# Minibinder design against the hydrogenase assembly protein HypC

Target, HypC from Candidatus Komeilibacteria (possibly a single domain): MCFTIPRKIVSVHGTVAVLEDGTEADIEGIPGCRPDDYLFVTSGIAIERIDKDDGDASRRLIKKTYVEISNRN

Starting binder, 77 residues in three helices: SSLSPPQLFTIIFYLILAAAASDDDELFQRLKKAFERIQANWIKERLEKFIKKTKSPKTRKKYEDLLNEVEAILANQ

The predicted pose of the binder on its target:
């Protein structure tokens, strides 16, 4: 089991989502997936969908946090 | 308010990157291990809910197989 973070959906084709890193995820258990939403995926199975606005907000917070930590040392 | 699990995971991921950038291998390995365990517990909870809801035997088997993998990881800690 590898650690992971939510990744953006680029396209949806039936029960498969293509993510921003080019990998695919099985979305059979998660209704409502659309491009620009985010998916938490493990072993090719989508575990949770995060809508676009929440996912974008999370990325802004994460970028801010990373810069602050990097600047401390 | 409080962070969702996916938001928390993403913050921890960037802490792991910071540890890697500082060449602190001990901290990097410790954070990575803690992160994987926290994620595994959360993934287990999600899969248990999916197994209860799914009507498809084929899809249930996929979830059960992944749940077995996740439980093996948790037991190995």
């Amino acid at each position: 089991m590898c650690f992971t973070i939510p990744r953006k959906i680029v396209s949806v084709h039936g029960t498969v989502a293509v993510l921003e890193d080019g990998t695919e995820a099985d979305i059979e258990g998660i209704p409502g997936c659309r491009p620009d939403d985010y998916l938490f995926v493990t072993s090719g199975i989508a575990i949770e969908r995060i809508d676009k606005d929440d996912g974008d907000a999370s990325r802004r917070l994460i970028k801010k946090t990373y810069v602050e930590i990097s600047n401390r040392n | 308010s409080s962070l969702s699990p996916p938001q928390l995971f993403t913050i921890i991921f960037y802490l792991i990157l910071a540890a890697a950038a500082s060449d602190d291998d001990e901290l990097f390995q410790r954070l990575k291990k803690a992160f994987e365990r926290i994620q595994a517990n959360w993934i287990k909870e999600r899969l248990e809910k999916f197994i209860k809801k799914t009507k498809s035997p084929k899809t249930r088997k996929k979830y059960e197989d992944l749940l077995n993998e996740v439980e093996a990881i948790l037991a190995n800690q």

The site combined the target's N-terminal loop (M1 to P6), a largely hydrophobic strand surface (F40, T42, I45, I47, I50), a helix bearing L61, I62 and I69, and the acidic residues D26, E28 and E48. All structures and binding effects described here were computed, and none was measured.

Each candidate was made from the incumbent, the best design up to that point, and compared with it. Mutations always refer to the binder.

## 1. A18V/T59R/Y63S

Binder A18 touched target I69, T59 hydrogen-bonded to target E28, and Y63 lay against target I45 while bonding to the G29 backbone. The candidate was predicted to bind worse. V18 kept its contact, and R59 took over from binder K62 in pairing with target D26, but S63 hardly reached I45. Serine was probably too short to do either of tyrosine's jobs.

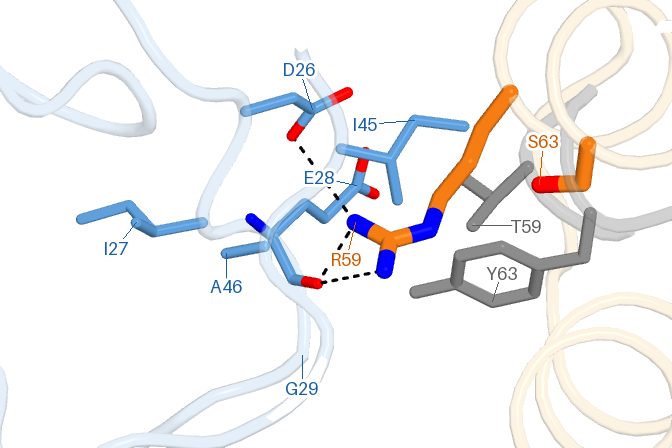
T59R and Y63S near target D26, E28, G29 and I45, with old side chains in gray, new ones in orange and target residues in blue. In every panel, a dashed line is a polar contact in that particular model; a bond that most other predictions lack is treated as absent in the text.

## 2. E69Y

Binder E69 only grazed target S43. Predicted binding was essentially unchanged, and the incumbent stayed. The tyrosine packed against target M1 and bonded to its backbone, but binder F13, I16 and K32 lost touch with target F3, which may have cancelled the benefit.

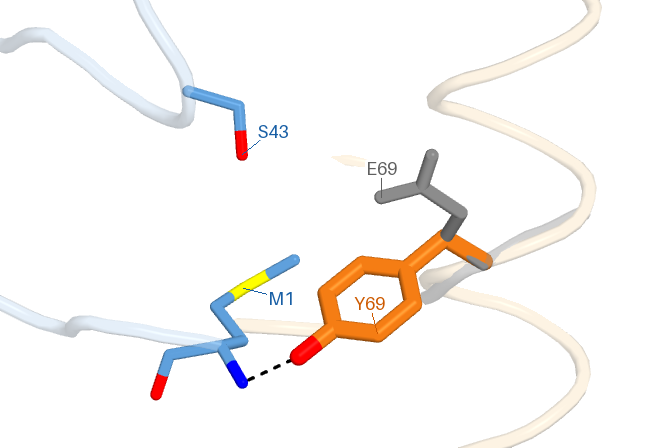
E69Y beside target M1 and S43.

## 3. Q7K/L17E/T59I/Y63H

Binder Q7 hydrogen-bonded to target S58, and L17 brushed target Y66. T59 and Y63 bonded to target E28 and G29. The modelled interface deteriorated. K7 and E17 formed salt bridges with target D54 and K64, and I59 rested on E28, but H63 lost the backbone bond and most contact with target I45. Exposed salt bridges may have been poor compensation for the tyrosine.

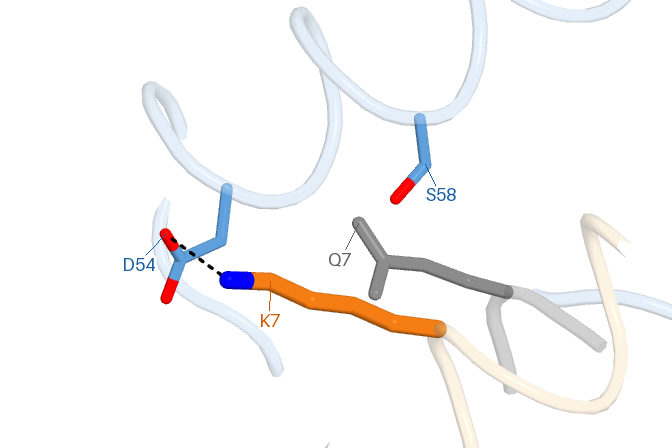
Q7K with target D54 and S58.

## 4. T59A

Binder T59 made a hydrogen bond to target E28. Alanine left predicted binding about the same and was not adopted. It scarcely touched E28, so the bond appeared dispensable. This made Y63 the stronger suspect in candidates 1 and 3.

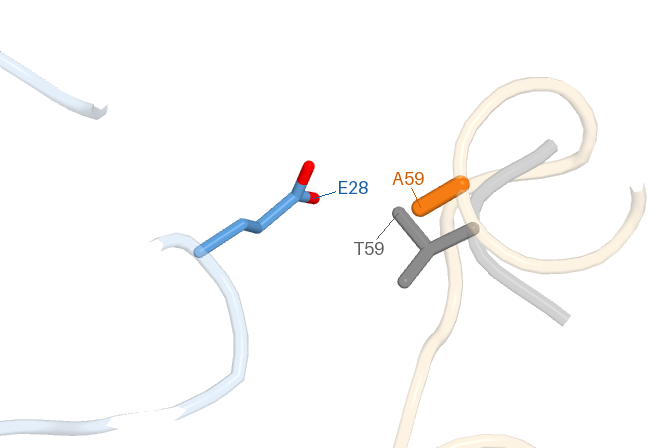
T59A next to target E28.

## 5. P6M

Binder P6, early in the first helix, sat against target E48 and I50. The mutation brought a large predicted gain and became the incumbent. M6 contacted target I50 and I62, and the binder shifted, moving T10 and F13 away from target I5 and onto L61. A long, flexible hydrophobic side chain probably filled the space between the target's strand and helix better than proline.

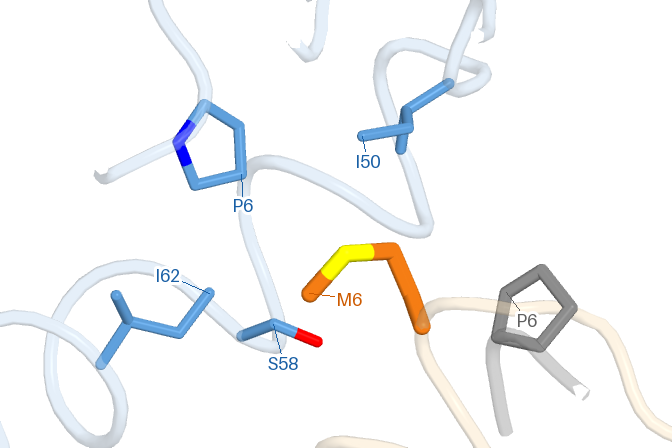
P6M with target P6, I50, S58 and I62, the old binder overlaid on the new pose.

## 6. F35L/E36S/P57K

Binder F35 and E36 both leaned on target F3, while P57 had no lasting target contact. Together the mutations were predicted to stabilize the complex, and all three were carried forward. L35 stayed on F3, S36 touched target M1 and bonded to the C2 backbone, and K57 remained off the interface. Smaller side chains may have let the target's N-terminal loop settle closer, though no mutation was tested alone.

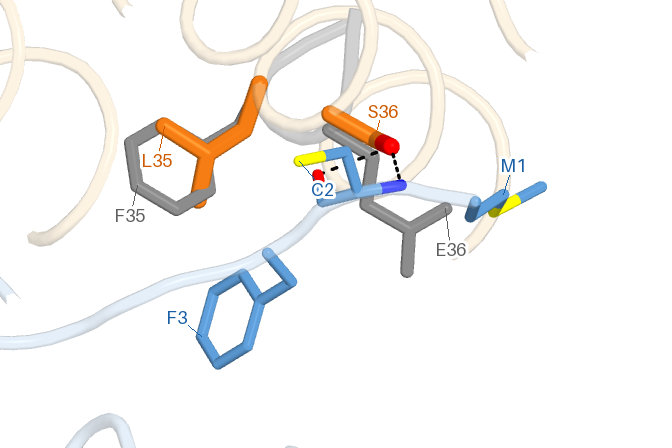
E36S and F35L beside target M1, C2 and F3.

## 7. L17H

In the new incumbent, binder L17 lay across L61, K64 and E68 of the target helix. Histidine was predicted to impair binding severely. It touched only target T65, and nearby binder F13 and A20 lost their contacts with target L61, E68 and R72. A flat, polar ring apparently fitted this helix less well than leucine.

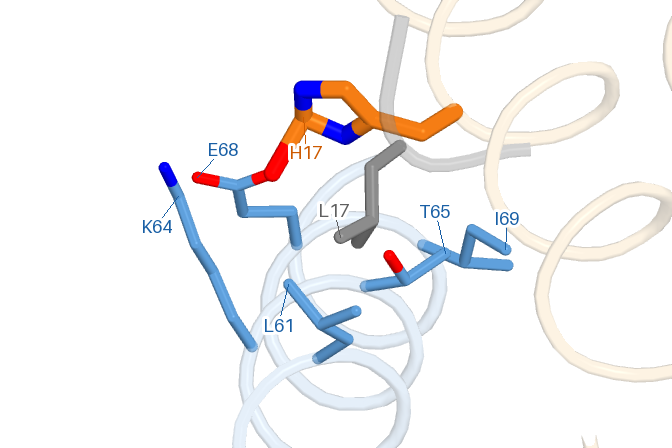
L17H facing target L61, K64, T65, E68 and I69.

## 8. K32S/K33R/R46K

Binder K32 touched target I69, and K33 touched target M1. R46 packed against target I47, bonded to its backbone and formed a salt bridge with E48. The result was a predicted loss. S32 and R33 made little or no contact, and binder S36 let go of target M1 and C2. K46 kept the salt bridge but not the backbone bond, plausibly because lysine lacks arginine's broad array of hydrogen-bond donors.

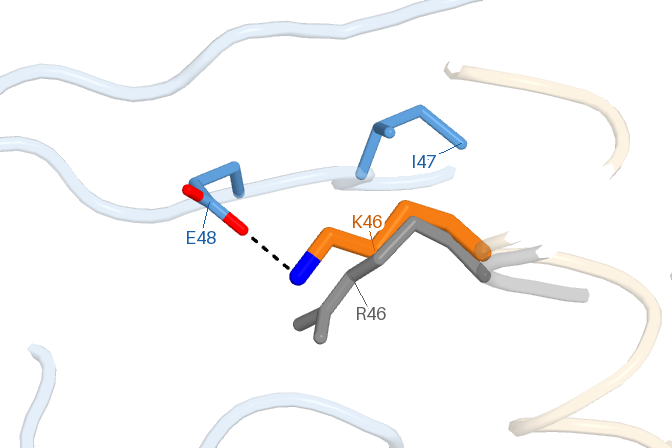
R46K with target I47 and E48.

## 9. F13Y/K32Y/A40I/Y63H

Binder F13 contacted target I5, L61 and T65, K32 met target I69, and A40 grazed target C2. Y63 held target G29 and I45. This set was predicted to destabilize the complex greatly. The binder moved, with Y13 and Y32 both settling on target F3, while Y14 and L17 left target L61. I40 and H63 made only slight contact. Weakened packing on both the target helix and I45 may explain the loss, which could not be assigned to one mutation.

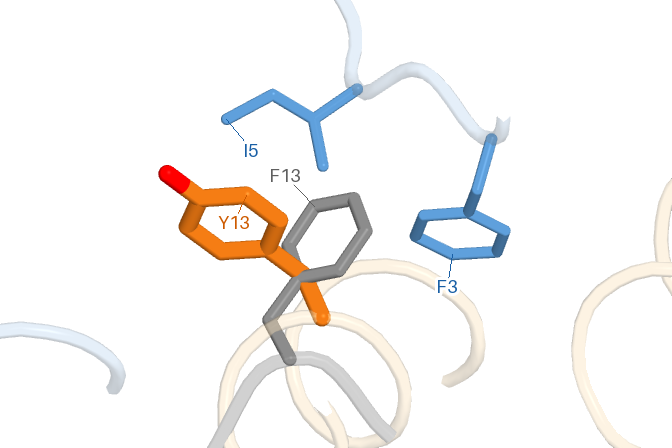
F13Y with target F3 and I5, the old binder overlaid on the new pose.

## 10. L17K/A40D/Y63T/L66E

Binder L17 rested on the target helix and A40 lay near target C2. Y63 and L66 shared target I45, with L66 also touching T42. The candidate was predicted to bind far worse. Its placement was too uncertain for contacts to be read. Adding three charges and removing an aromatic ring probably cost much of the hydrophobic packing.

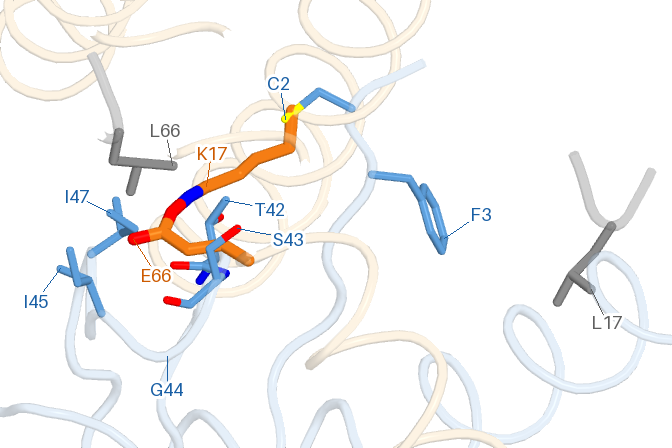
L17K and L66E, with the variant overlaid on the earlier pose and target F3, T42, I45 and I47 among the residues drawn.

## 11. S36D/A40N/F50K

Binder S36 engaged target M1 and C2, A40 skimmed target C2, and F50 covered target G29, I30 and I47. The modelled interface deteriorated sharply. N40 reached M1, but D36 lost the backbone bond. K50 bonded to the backbones of target E28 and A46 and touched I45, abandoning the phenylalanine's patch. Those polar bonds probably could not replace a ring covering two isoleucines.

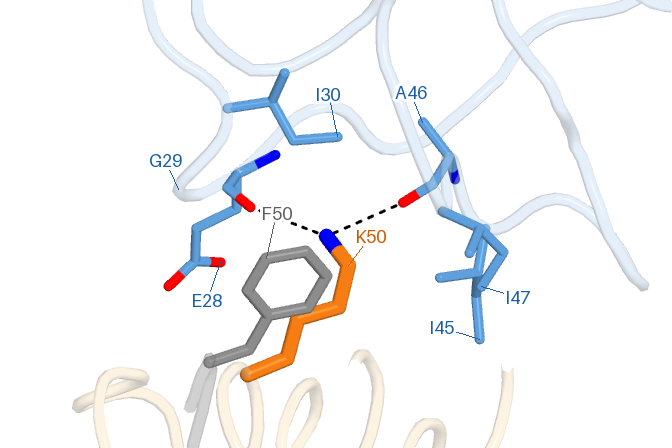
F50K among target E28, G29, I30, I45, A46 and I47.

## 12. F28W

Binder F28 packed against target E68, I69 and R72. Tryptophan caused a large predicted loss. It kept I69 and R72 but not E68, while binder L17 lost target L61 and E68. The larger ring may have disturbed the neighboring packing, although the contacts did not fully explain so large an effect.

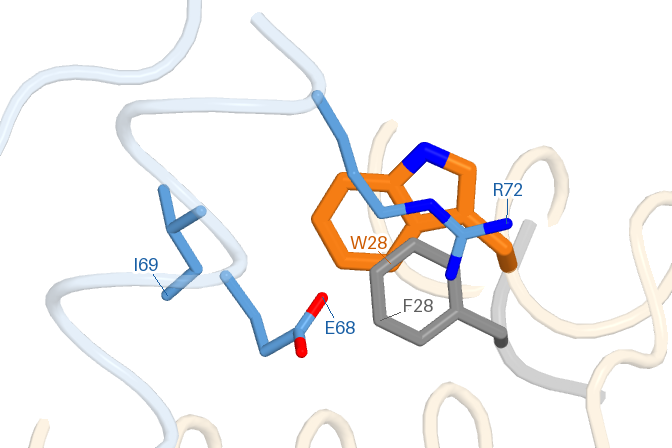
F28W against target E68, I69 and R72.

## 13. D23W/L47W/E69H

Binder D23, in a loop, formed a salt bridge with target R72. L47 and E69 lightly touched target I47 and S43, respectively. The combination was predicted to impair binding greatly. W23 gave up the salt bridge, and H69 made no stable contact. W47 packed against target T42 and I47, but binder F50 lost I47 and Y63 lost its backbone bond, suggesting that the bulky ring crowded its neighbors.

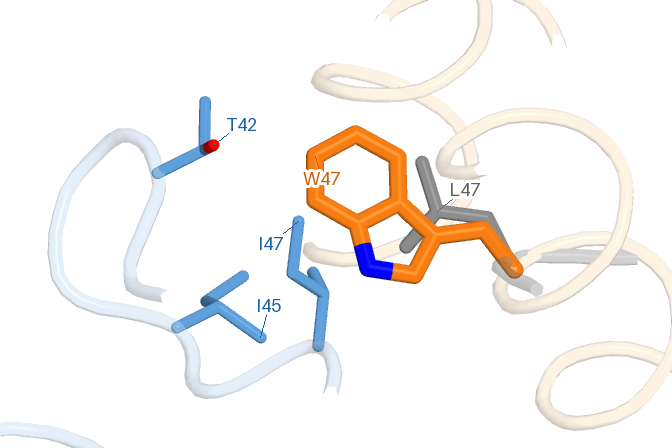
L47W near target T42, I45 and I47.

## 14. F9I/K32Y/L66Y

Binder F9 lay on target F40, K32 on target I69, and L66 on target T42 and I45. Predicted binding became much worse. I9 had no consistent partner, Y32 moved to target F3, and the tyrosine at 66 bonded to T42. As in candidate 9, which shared K32Y, the pose shifted and contacts with target L61 disappeared. That displacement and the lost ring at position 9 probably outweighed the new bond.

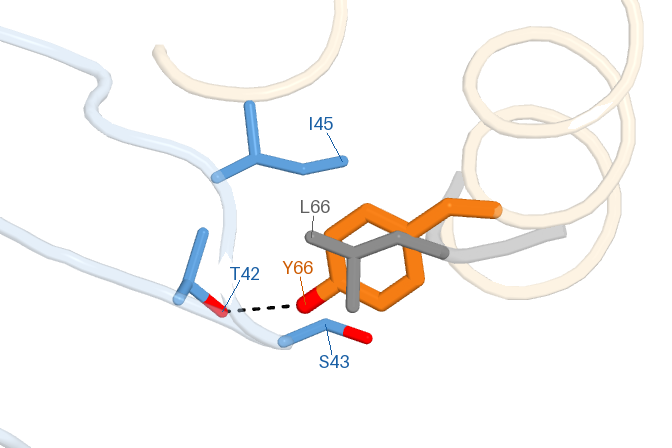
L66Y with target T42, S43 and I45.

## 15. F9L/D23P/R46K/F50L

Binder F9 touched target F40, D23 paired with target R72, R46 held target I47 and E48, and F50 covered target G29, I30 and I47. These mutations were predicted to destabilize the complex. The binder shifted, L9 switched to target F3, and P23 had no partner. K46 again lacked the backbone bond, and L50 kept the isoleucines but lost G29. Several modest losses may have added up.

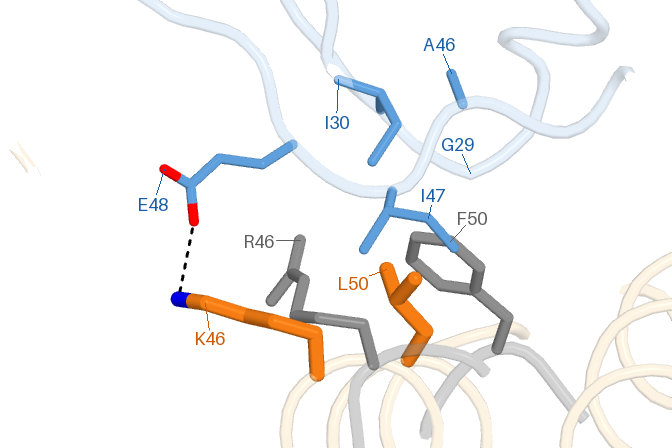
F50L and R46K with target G29, I30, I47 and E48.

## 16. F13Y/Y14V/A18R/W42F

Binder F13 contacted target I5, L61 and T65, and Y14 touched target L61. A18 had no regular partner, while W42 covered target F40, I47 and E48. The candidate was predicted to bind better and became the incumbent with all four mutations.

Y13 packed against target F3, I5 and I62, V14 against L61 and T65, and F42 kept the tryptophan's partners. R18 formed a salt bridge with target E68, despite lying near the positive R72. Binder L17 moved to target T65 and Y66. The benefit may have come from joint repacking along the first helix. F13Y had also appeared in candidate 9, so it was no guarantee of a gain.

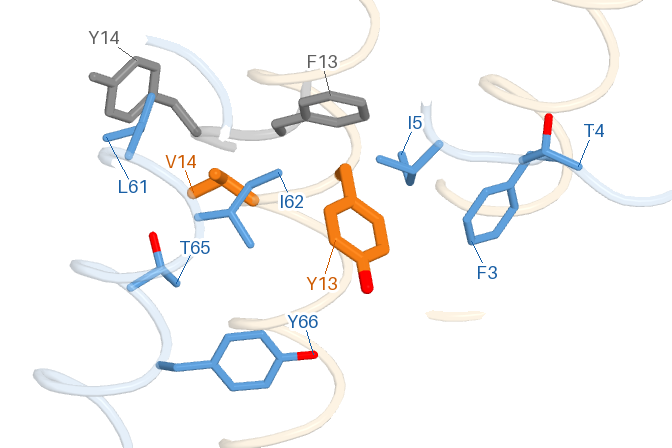
F13Y and Y14V with target F3, I5, L61, I62 and T65.

## 17. L35N/F42Y/I73M

Binder L35 touched target F3, F42 covered target F40, I47 and E48, and I73 met target M1. The modelled interface deteriorated. Y42 added a hydrogen bond to E48 and M73 stayed on M1, but N35 barely reached F3 and binder S36 lost its bond to that residue's backbone. A polar amide was probably a poor partner for the F3 ring.

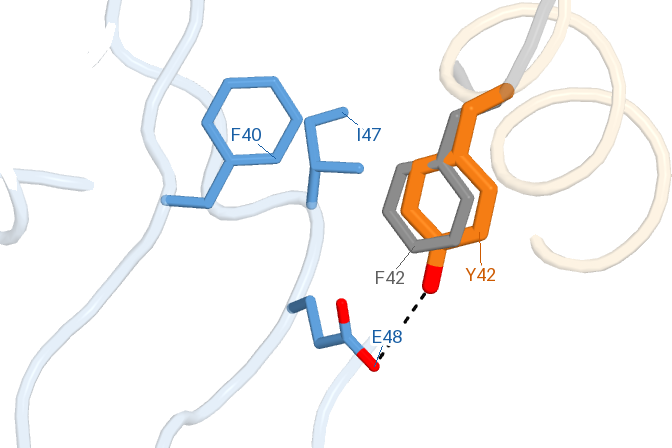
F42Y against target F40, I47 and E48.

## 18. L17V/Q39R/F50K

Binder L17 lay on target T65 and Y66, and F50 on target G29, I30 and I47. Q39 packed against target F3 and F40 and bonded to the T4 backbone. A large predicted loss followed. V17 kept both partners, but R39 left F3 and T4 for target M1 and C2. K50 only bonded to the target A46 backbone, and binder Y63 lost its bond to G29. As in candidate 11, uncovering the hydrophobic patch probably contributed.

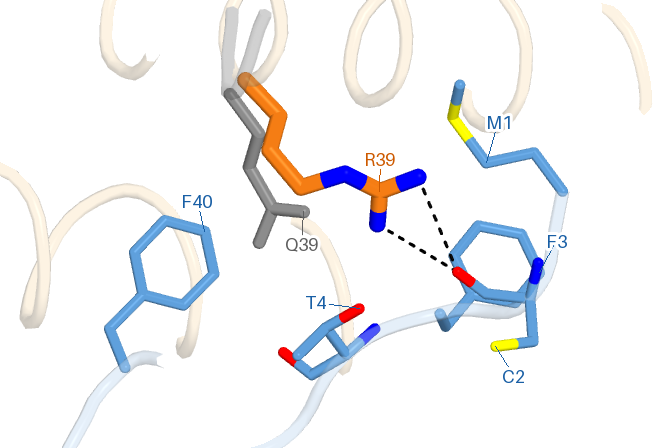
Q39R among target M1, C2, F3, T4 and F40.

## 19. F9Y/A21E/L47S/L66K

Binder F9, A21, L47 and L66 made hydrophobic contacts with target F40, I69, I47 and I45, respectively. The candidate was predicted to bind much worse. E21 gained a salt bridge with target R72, and K66 bonded to target T42 and S43 but left I45. Y9 moved to target I5 and P6, and S47 lost contact. The new polar interactions apparently did not repay the packing lost across the strands.

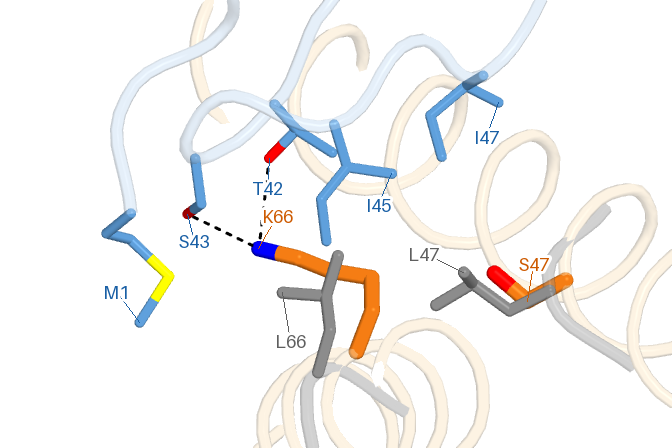
L66K and L47S near target T42, S43, I45 and I47.

## The best design

Candidate 16 was the best overall, carrying P6M/F13Y/Y14V/A18R/F35L/E36S/W42F/P57K. It was predicted to bind far better than the starting design, with a confidently modelled interface.

Final sequence: SSLSPMQLFTIIYVLILRAAASDDDELFQRLKKALSRIQANFIKERLEKFIKKTKSKKTRKKYEDLLNEVEAILANQ

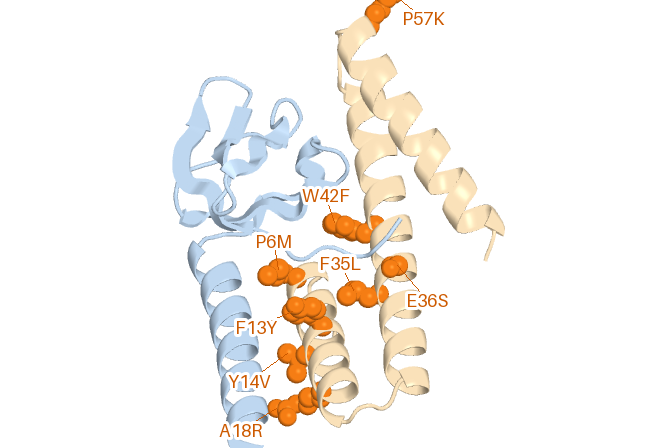
The final complex, with the target in pale blue, the binder in pale orange and side chains differing from the start as orange spheres.

## What the target wants from a binder

The predictions favored hydrophobic coverage of the target's strands: methionine at binder position 6 for target I50, aromatic rings at 9 and 42 for F40, phenylalanine at 50 for I30 and I47, and leucines at 47 and 66 for I47 and I45. Against the target helix they favored leucine at 17, along with valine at 14 and arginine at 18, which arrived together. Binder Y13 and L35 packed against target F3.

The favored polar groups reached the target backbone: binder S36 to F3, Q39 to T4, R46 to I47 and Y63 to G29. The last three also packed against hydrophobic side chains. Binder positions 59 and 69 tolerated single substitutions.

The predictions argued against histidine at 17 and tryptophan at 28, each tested alone. Less directly, they disfavored replacing binder F9, R46, F50, Y63 or L66, placing tyrosine at 32, and trading hydrophobic packing for extra salt bridges or hydrogen bonds.